Mutating a nanobody against a SoFic-like domain

The target is an adenylyltransferase SoFic-like C-terminal domain-containing protein from Bacteroidota, possibly just one domain of it.

Target sequence: MVYDRTKPHLTNQLITDILNQMDSTIEYAKTRIKWYTKEVNELLFSQPYIKPKLLGKTLQVTFRTTLTKYFSELTDAGILISEKEGKEVFYINEDLIRILES

Starting nanobody, numbered sequentially along the chain: QVQLQESGGGLVQAGGSLRLSCAASGRTFSTYSMGWFRQAPGKEREFVAAINGSGSSTNYADSVKGRFTISRDNAKNTVYLQMNSLKPEDTAVYYCAASHLWSGRGGADYWGQGTQVTVSS

Predicted complex (target, then binder):
Amino acid sequence: MVYDRTKPHLTNQLITDILNQMDSTIEYAKTRIKWYTKEVNELLFSQPYIKPKLLGKTLQVTFRTTLTKYFSELTDAGILISEKEGKEVFYINEDLIRILES
Amino acid sequence: QVQLQESGGGLVQAGGSLRLSCAASGRTFSTYSMGWFRQAPGKEREFVAAINGSGSSTNYADSVKGRFTISRDNAKNTVYLQMNSLKPEDTAVYYCAASHLWSGRGGADYWGQGTQVTVSS
């Protein structure tokens, strides 16, 4: 058999693992972060790196101080970690990274 | 709202094998990452092994790689630690833990009571 059936199963396994982690993360976050919604959870698991502007768009928040507070809540809870690259700060969903690299 | 109970600890000779079990109660066992930690007398609790919710991915401390295997049976709400080639330095109380975050950054949310493993030389 030439076709490797594990490729669809590997893709399906990644999707399964992401959905499982999304379920666990929203259960965890809803009790700790009042503004955390299903839409935010979907955003954080749609890509491993989150720039502040993207979260602000999702939450319809434009003030930098409010966005900084929101990201601090996410990092304090362990849902994201922050990294500086040059002058920019970006936020990493380490759970998603670990799933994608597994 | 998850309760964890370890079993399977005991006294074993160096080079021997032992299998720990951790029974979980509560809903949504399959969404939690599960782990094993251990604490030897006079030392800090240390990470041993972890397994994600589906069981598709595992992680091990360097000191146990190749000797210990974590697995889970989600139908039985149970996680296992198979310990082979045991050494006296594996002597510790072993704890089962459950976490919401696979990275572990939120810490473990639930802990078991621990089970003693003693490896004699």
């Amino acid at each position: 058999m030439v076709y490797d059936r594990t490729k669809p199963h590997l893709t399906n396994q990644l999707i399964t693992d992401i959905l499982n982690q999304m379920d666990s993360t929203i259960e965890y976050a809803k009790t700790r972060i009042k503004w955390y919604t299903k839409e935010v959870n979907e955003l954080l698991f749609s890509q491993p790196y989150i720039k502040p502007k993207l979260l602000g768009k999702t939450l319809q928040v434009t003030f930098r101080t409010t966005l900084t507070k929101y990201f601090s809540e996410l990092t304090d809870a362990g849902i994201l970690i922050s990294e500086k690259e040059g002058k920019e700060v970006f936020y990493i969903n380490e759970d998603l990274i670990r799933i994608l690299e597994s | 709202q998850v309760q964890l109970q370890e079993s399977g600890g005991g006294l074993v000779q160096a080079g021997g094998s032992l299998r720990l079990s951790c029974a979980a109660s509560g809903r949504t066992f399959s969404t939690y990452s599960m782990g094993w930690f251990r604490q030897a007398p006079g030392k800090e609790r240390e990470f041993v092994a972890a397994i994600n919710g589906s069981g598709s991915s595992t992680n091990y401390a360097d000191s146990v790689k190749g000797r210990f295997t974590i697995s889970r049976d989600n139908a039985k709400n149970t996680v296992y630690l198979q310990m082979n080639s045991l050494k006296p330095e594996d002597t510790a109380v072993y704890y089962c833990a459950a976490s919401h975050l696979w990275s572990g950054r939120g810490g473990a949310d639930y802990w078991g009571q621990g089970t003693q493993v003693t490896v004699s030389s």

Every structure and binding verdict here comes from a computed prediction, not a measurement.

1. Q: The starting nanobody is the first template, meaning the best design so far. Its Thr28 grazes target Glu27, Ser56 touches target Gln13 and hydrogen-bonds to Asp17, His100 lies against target Ser24, Glu27 and Tyr28, and Trp102 rests on target Arg98. What's the verdict on Thr28 to Asn, Ser56 to Tyr, His100 to Lys and Trp102 to Gln together? A: Unfavourable, with much weaker predicted binding. No reliable pose emerges. Losing two rings from CDR3 may matter, but no single mutation can be blamed.

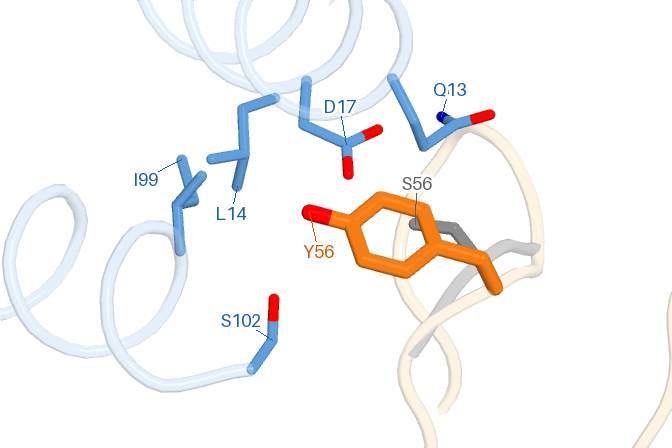
Ser56 to Tyr, laid onto the template's pose near target Gln13 and Asp17, with the old side chain gray, the new one orange and target residues blue. Dashes in these pictures mark polar contacts in a single prediction; the text goes by what most predictions agree on, which may be fewer bonds.

2. Q: Binder Ser57, in CDR2, only brushes target Ser102. Does the Ser57 to Val variant still hold onto the target as well as before? A: No, it is predicted to hold on far less well. Its placement becomes uncertain, and so faint an original contact does little to explain why.

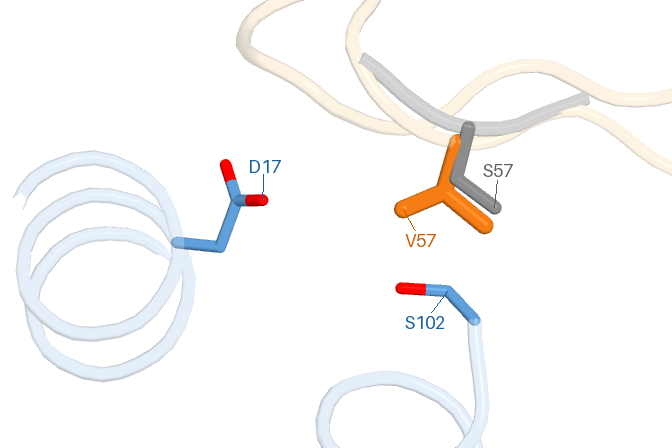
Ser57 to Val, with target Asp17 and Ser102.

3. Q: Binder His100, in CDR3, packs against target Ser24, Glu27 and Tyr28, while its backbone hydrogen-bonds to target Gln21 and Ser24. Can you tell me whether His100 to Tyr damages the interface? A: No, it likely benefits predicted binding. Tyr100 keeps all those contacts, although binder Tyr32 loses its hydrogen bond to target Glu27. The larger aromatic ring may cover this stretch of helix better. This variant becomes the template.

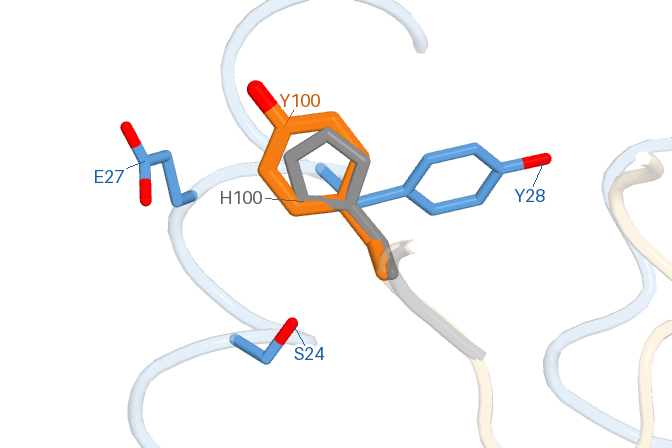
His100 to Tyr, with target Ser24, Glu27 and Tyr28.

4. Q: Binder Trp102, in CDR3, leans on target Arg98 and makes a backbone hydrogen bond to target Gln21. If I introduce Trp102 to Phe, does binding go down? A: Yes, predicted binding drops sharply. Phe102 packs against target Asp95 and Arg98, but its backbone bonds to Asp95 instead of Gln21, and binder Ser103 loses its backbone bond to Arg98. With the surrounding residues unchanged, the smaller ring may seat the loop less well.

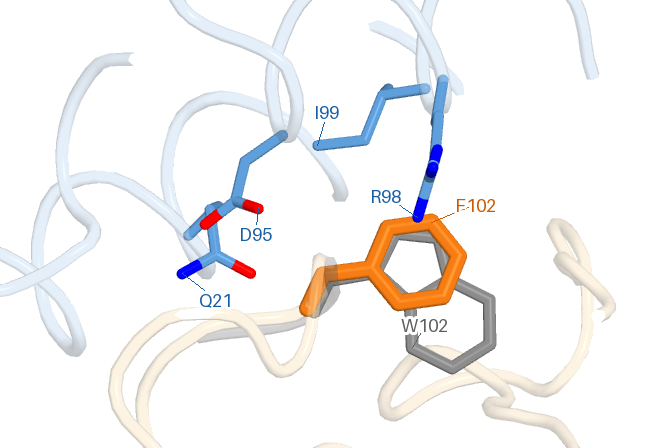
Trp102 to Phe, with target Gln21, Asp95, Arg98 and Ile99.

5. Q: In the Tyr100 template, binder Ser57 still just skims target Ser102. How's binding affected by Ser57 to Val here? A: Negatively, according to the prediction. Val57 packs against target Ser102, but binder Ser103 loses its backbone hydrogen bond to target Arg98. A branched, nonpolar side chain may sit awkwardly at this polar edge.

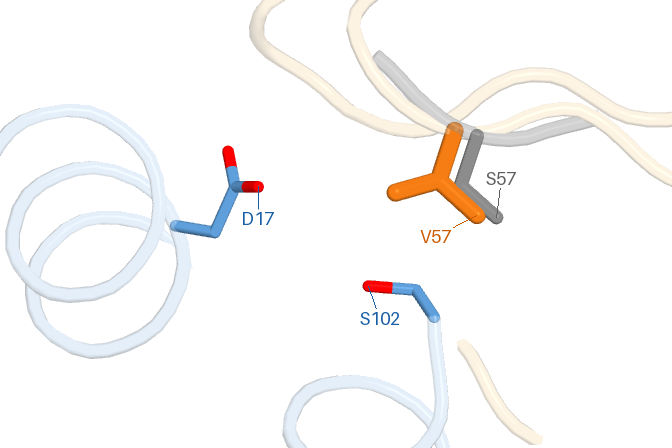
Ser57 to Val in the Tyr100 template, with target Asp17 and Ser102.

6. Q: Binder Gly106, in CDR3, has only glancing contact with target Tyr28 and Ala77. What's the verdict on Gly106 to Ile? A: Unfavourable, with a large predicted loss of binding. Ile106 finds no lasting partner. Binder Tyr100 also loses its packing on target Ser24, and binder Leu101 on target Thr25 and Ile79. Replacing flexible glycine with a bulky residue may distort this version of the loop.

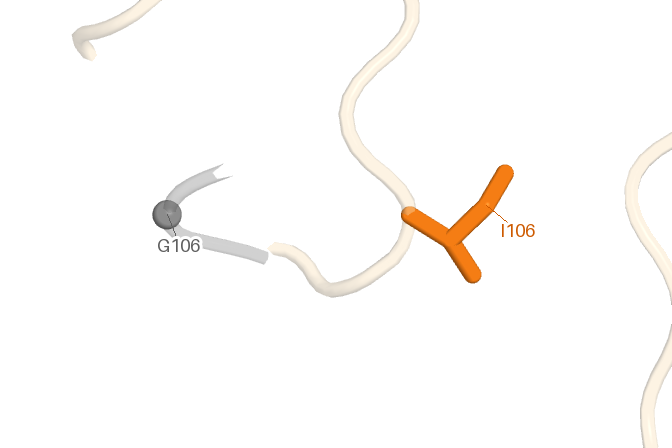
Gly106 to Ile, with the old binder laid onto the new pose and no target residue near enough to draw.

7. Q: Binder Tyr32, in CDR1, now hardly reaches target Glu27, while Ser54, in CDR2, hydrogen-bonds to target Gln13 and Asp17. With Tyr32 to Phe and Ser54 to Thr, does the variant hold on as well as before? A: Yes, and even better in the prediction. Phe32 has no stable target contact. Thr54 gives up Gln13 but keeps the Asp17 bond and packs against target Asp17 and Asn20, and binder Thr31 gains packing on target Ser24. Threonine's extra methyl may add surface while its hydroxyl still serves the aspartate, though neither mutation is tested alone. Both enter the template.

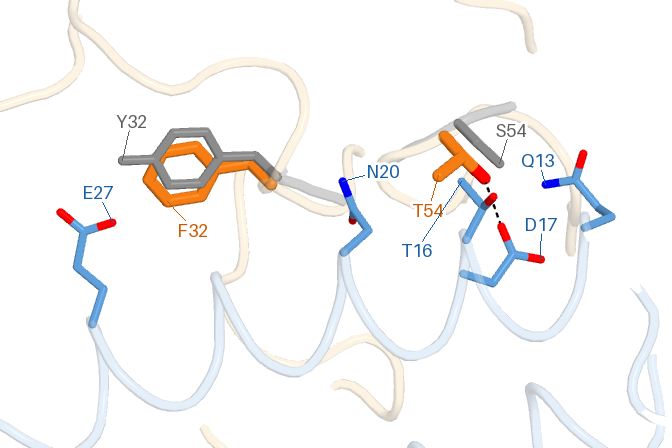
Ser54 to Thr and Tyr32 to Phe, with target Gln13, Asp17, Asn20 and Glu27.

8. Q: Binder Ser57 grazes target Ser102, Tyr100 covers target Ser24, Glu27 and Tyr28, Leu101 touches target Thr25, Tyr28 and Gly78, and Ser103 meets target Glu94, Asp95 and Arg98. Would Ser57 to Tyr, Tyr100 to Ala, Leu101 to Asn and Ser103 to Asn together damage the interface? A: Yes, predicted binding suffers badly. The nanobody cannot be placed with any certainty. Stripping nonpolar surface from CDR3 is a plausible cause, but the four effects cannot be separated.

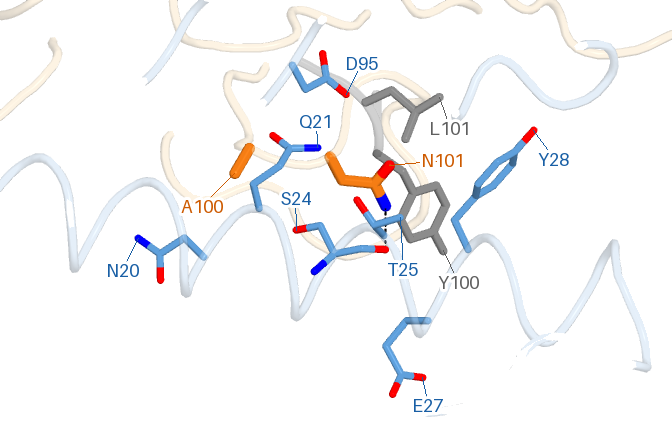
Leu101 to Asn and Tyr100 to Ala, with target Ser24, Thr25, Glu27 and Tyr28.

9. Q: Binder Ser57 lightly touches target Ser102, and Gly106 skims target Tyr28, Ala77 and Gly78. So if I combine Ser57 to Val with Gly106 to Ile, does binding go down? A: Yes, it is expected to drop. Val57 packs against target Ser102, Ile106 against target Ala77 and Gly78, and binder Trp102 against target Asp95. However, binder Tyr100 loses packing on target Ser24, Trp102 its backbone bond to target Gln21, and Arg105 its packing on target Gly78. The new contacts seem to come at the expense of established ones.

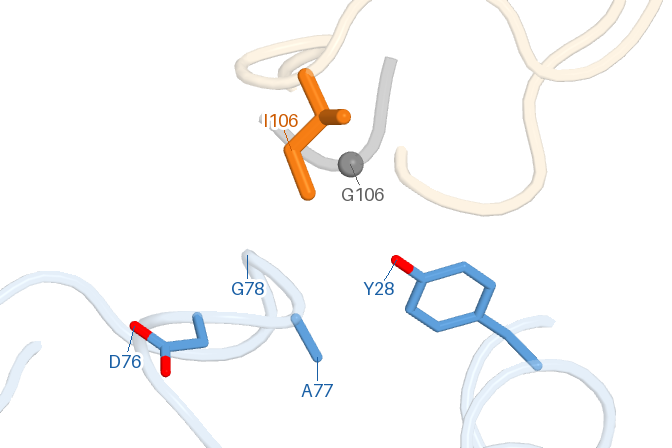
Gly106 to Ile, with target Tyr28, Asp76, Ala77 and Gly78.

10. Q: Binder Gly106 sits at the fringe of target Tyr28, Ala77 and Gly78. How's binding affected by Gly106 to Ile alone, now that the template has Phe32 and Thr54? A: Negatively, with weaker modelled binding. Ile106 makes no persistent contact. Binder Arg27 gains a salt bridge to target Glu27, but the same Tyr100 and Trp102 contacts vanish as in variant 9. Those losses therefore do not need Val57, and probably reflect isoleucine shifting this loop.

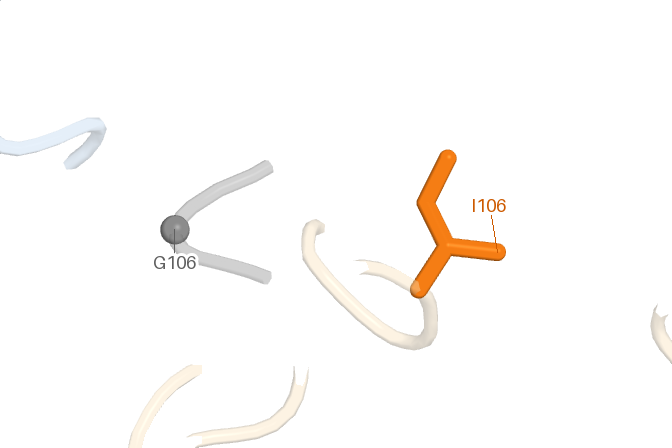
Gly106 to Ile in the Phe32 and Thr54 template, with the old binder laid onto the new pose and no target residue within drawing range.

11. Q: Binder Leu101, in CDR3, nestles against target Thr25, Tyr28 and Gly78. What's the verdict on Leu101 to Gly? A: Unfavourable, with far weaker computed binding. The prediction settles on no dependable arrangement. Glycine removes the whole side chain and loosens the backbone, which suggests that nonpolar bulk here anchors the loop.

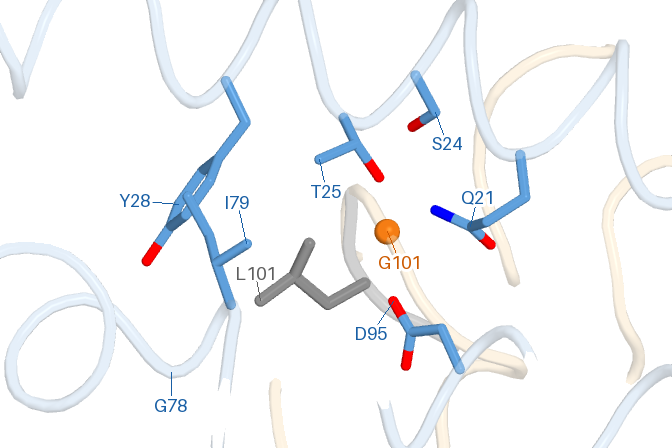
Leu101 to Gly, laid onto the template's pose, with target Thr25, Tyr28, Gly78 and Ile79.

12. Q: Binder Tyr100 lies across target Ser24, Glu27 and Tyr28, with backbone bonds to target Gln21 and Ser24. Does the Tyr100 to Leu variant hold on as well as before? A: No, its predicted hold is much weaker. Leu100 packs against the same three residues but loses the backbone bond to Ser24. Hydrophobicity alone seems insufficient, and a broad, flat ring with a polar tip may suit this partly polar surface better.

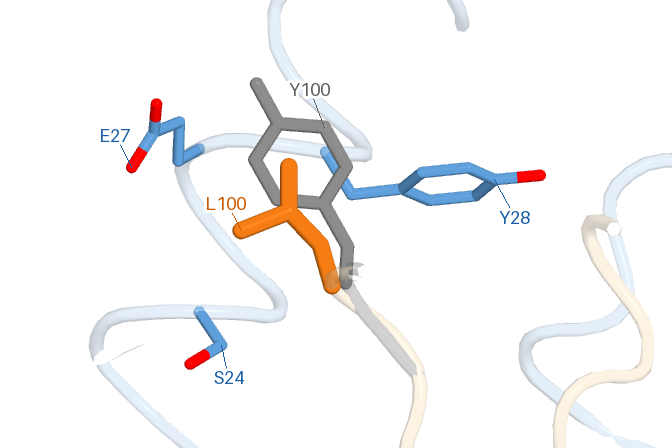
Tyr100 to Leu, with target Ser24, Glu27 and Tyr28.

13. Q: Binder Ser30 makes a backbone bond to target Asn20, Asn59 grazes target Arg98, and Tyr100 and Leu101 both press on target Tyr28 and nearby residues. Can you tell me whether Ser30 to Asp, Asn59 to His, Tyr100 to Arg and Leu101 to Asn together damage the interface? A: Yes, binding likely suffers greatly in the model. No trustworthy pose results. As in variant 8, positions 100 and 101 lose their ring and nonpolar bulk, a likely but unisolated cause.

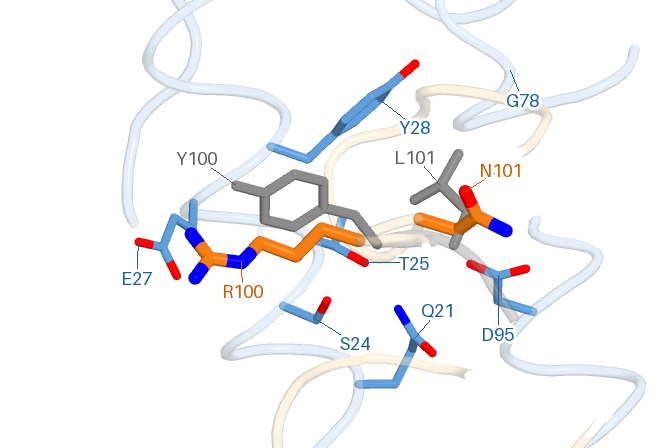
Leu101 to Asn and Tyr100 to Arg, laid onto the template's pose, with target Ser24, Thr25, Glu27 and Tyr28.

14. Q: Binder Trp102 rests on target Arg98, with backbone bonds to target Gln21, Asp95 and Arg98, while Gly106 brushes target Tyr28, Ala77 and Gly78. If I introduce Trp102 to Phe with Gly106 to Ile, does binding go down? A: Yes, it falls in the prediction. Phe102 keeps only the Asp95 bond, and Ile106 has no steady partner. Binder Arg105 loses its packing on target Gly78 and Ile81 and its salt bridge to target Glu94, so the disturbance appears to spread along CDR3.

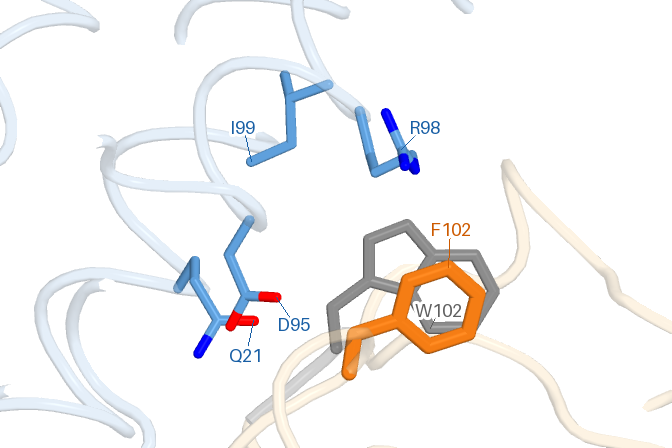
Trp102 to Phe, with target Gln21, Asp95 and Arg98.

15. Q: Binder Tyr100 packs against target Ser24, Glu27 and Tyr28, and Trp102 against target Arg98. How's binding affected by Tyr100 to His plus Trp102 to Phe? A: Very negatively, as computed. His100 keeps the same contacts, and Phe102 still touches Arg98, but of its backbone bonds only the one to target Asp95 survives. Shrinking both rings probably loosens the fit, in line with variants 3 and 4.

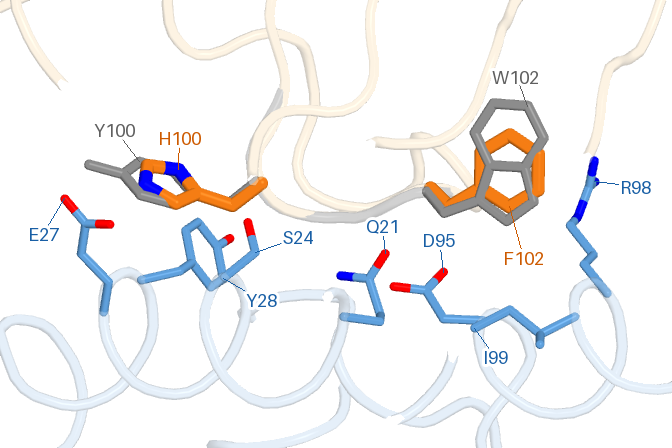
Tyr100 to His and Trp102 to Phe, with target Gln21, Ser24, Glu27, Tyr28, Asp95 and Arg98.

16. Q: Binder Asn59, in CDR2, makes only a faint contact with target Arg98. What's the verdict on Asn59 to Val? A: Neutral, with predicted binding about unchanged. Val59 does not consistently reach the target, and the asparagine apparently contributes little in this template, which stays as it is.

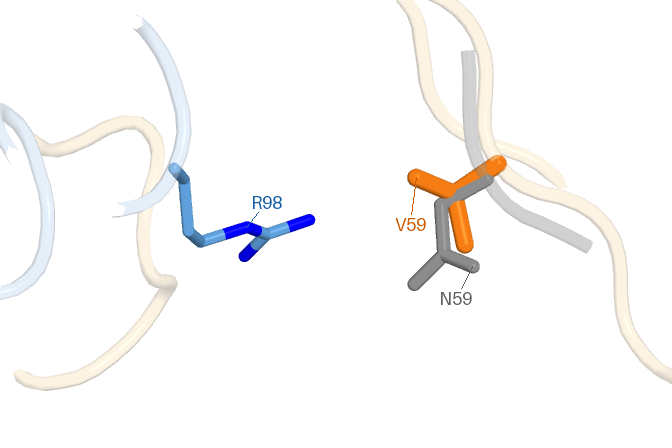
Asn59 to Val, with target Arg98.

17. Q: Binder Ser57 remains just within reach of target Ser102. Does the Ser57 to Gly variant hold on as well as before? A: Yes, about as well, by prediction. Gly57 has no regular contact, while binder Ser103 gains packing on target Asp95. This position seems to tolerate losing its side chain better than gaining bulk. The template keeps Ser57.

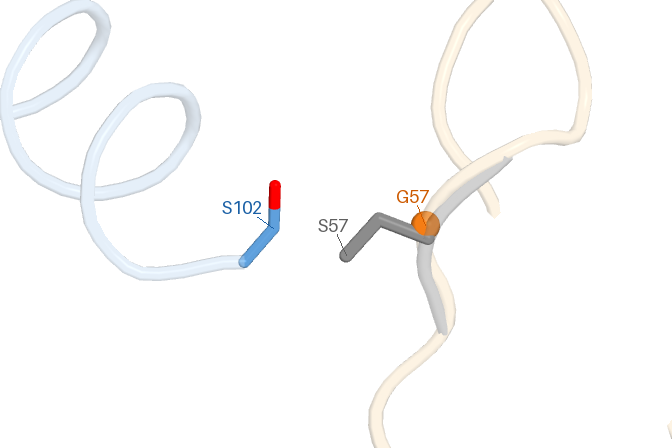
Ser57 to Gly, with target Ser102.

18. Q: In CDR3, binder Leu101 touches target Thr25, Tyr28 and Gly78, Trp102 engages target Gln21, Asp95 and Arg98, Gly104 has no steady partner, and Gly106 skims target Tyr28, Ala77 and Gly78. Would Leu101 to Ile, Trp102 to Phe, Gly104 to Met and Gly106 to Ile together damage the interface? A: No, they likely benefit predicted binding, and all four enter the template. Ile101 packs only against target Tyr28, Phe102 packs against target Asp95 and Arg98 with a backbone bond to Asp95, and Ile106 covers target Ala77 and Gly78. Met104 makes no lasting contact. Binder Asn59 gains packing and a hydrogen bond with target Arg98, while binder Arg105 leaves target Gly78. Since Phe102 with Ile106 fares worse in variant 14, Ile101, Met104 or both must make the difference, perhaps by reshaping the loop.

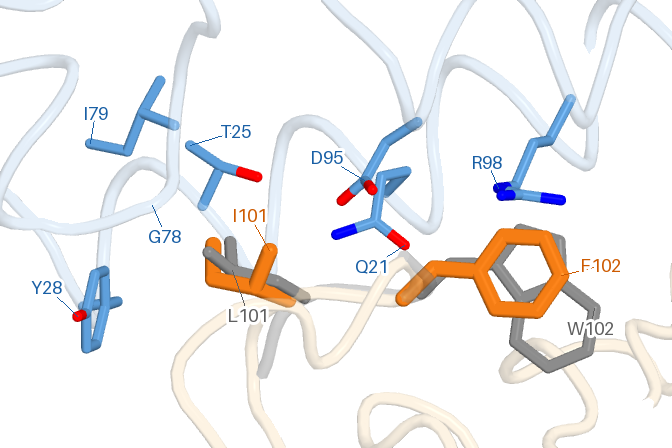
Leu101 to Ile and Trp102 to Phe, with target Thr25, Tyr28, Gly78, Asp95 and Arg98.

Variant 18 is the best design overall, with a confidently modelled interface and far better predicted binding than the start. It carries Tyr32 to Phe, Ser54 to Thr, His100 to Tyr, Leu101 to Ile, Trp102 to Phe, Gly104 to Met and Gly106 to Ile.

Final sequence: QVQLQESGGGLVQAGGSLRLSCAASGRTFSTFSMGWFRQAPGKEREFVAAINGTGSSTNYADSVKGRFTISRDNAKNTVYLQMNSLKPEDTAVYYCAASYIFSMRIGADYWGQGTQVTVSS

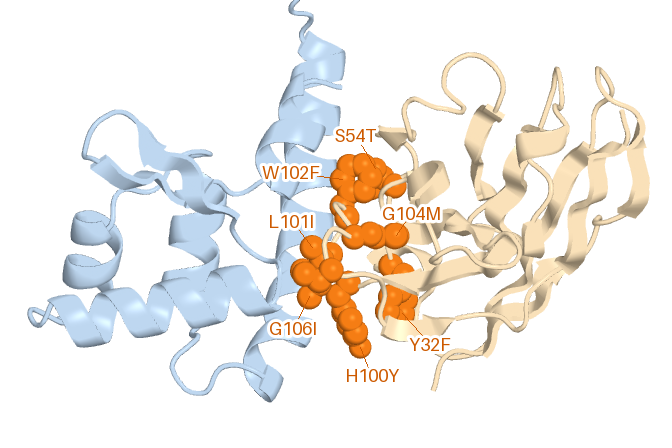
The whole final complex, with the target pale blue, the binder pale orange and side chains that differ from the start as orange spheres.

So what does this target want? The predictions favor an interface carried mainly by CDR3. Binder position 100 does best with tyrosine against target Ser24, Glu27 and Tyr28. Position 101 wants nonpolar bulk against target Tyr28, and position 102 an aromatic ring beside target Arg98. Phe102 and Ile106, the latter on target Ala77 and Gly78, are favored only in the loop that also has Ile101 and Met104. Otherwise, tryptophan and glycine do better.

Around this core, the favored design pairs polar side chains with target charges. Binder Thr54 and Ser56 offer hydroxyls to target Asp17, and Ser103 to target Asp95. Binder Arg27 forms a salt bridge with target Glu27, and binder Asp109 with target Arg32. Most of these pairings are not tested individually.

The predictions argue against leucine or histidine at binder position 100, glycine at 101 and valine at 57, where serine or glycine fares better. They also warn against judging CDR3 mutations only one at a time, since changes that weaken predicted binding alone can belong to a combination that improves it.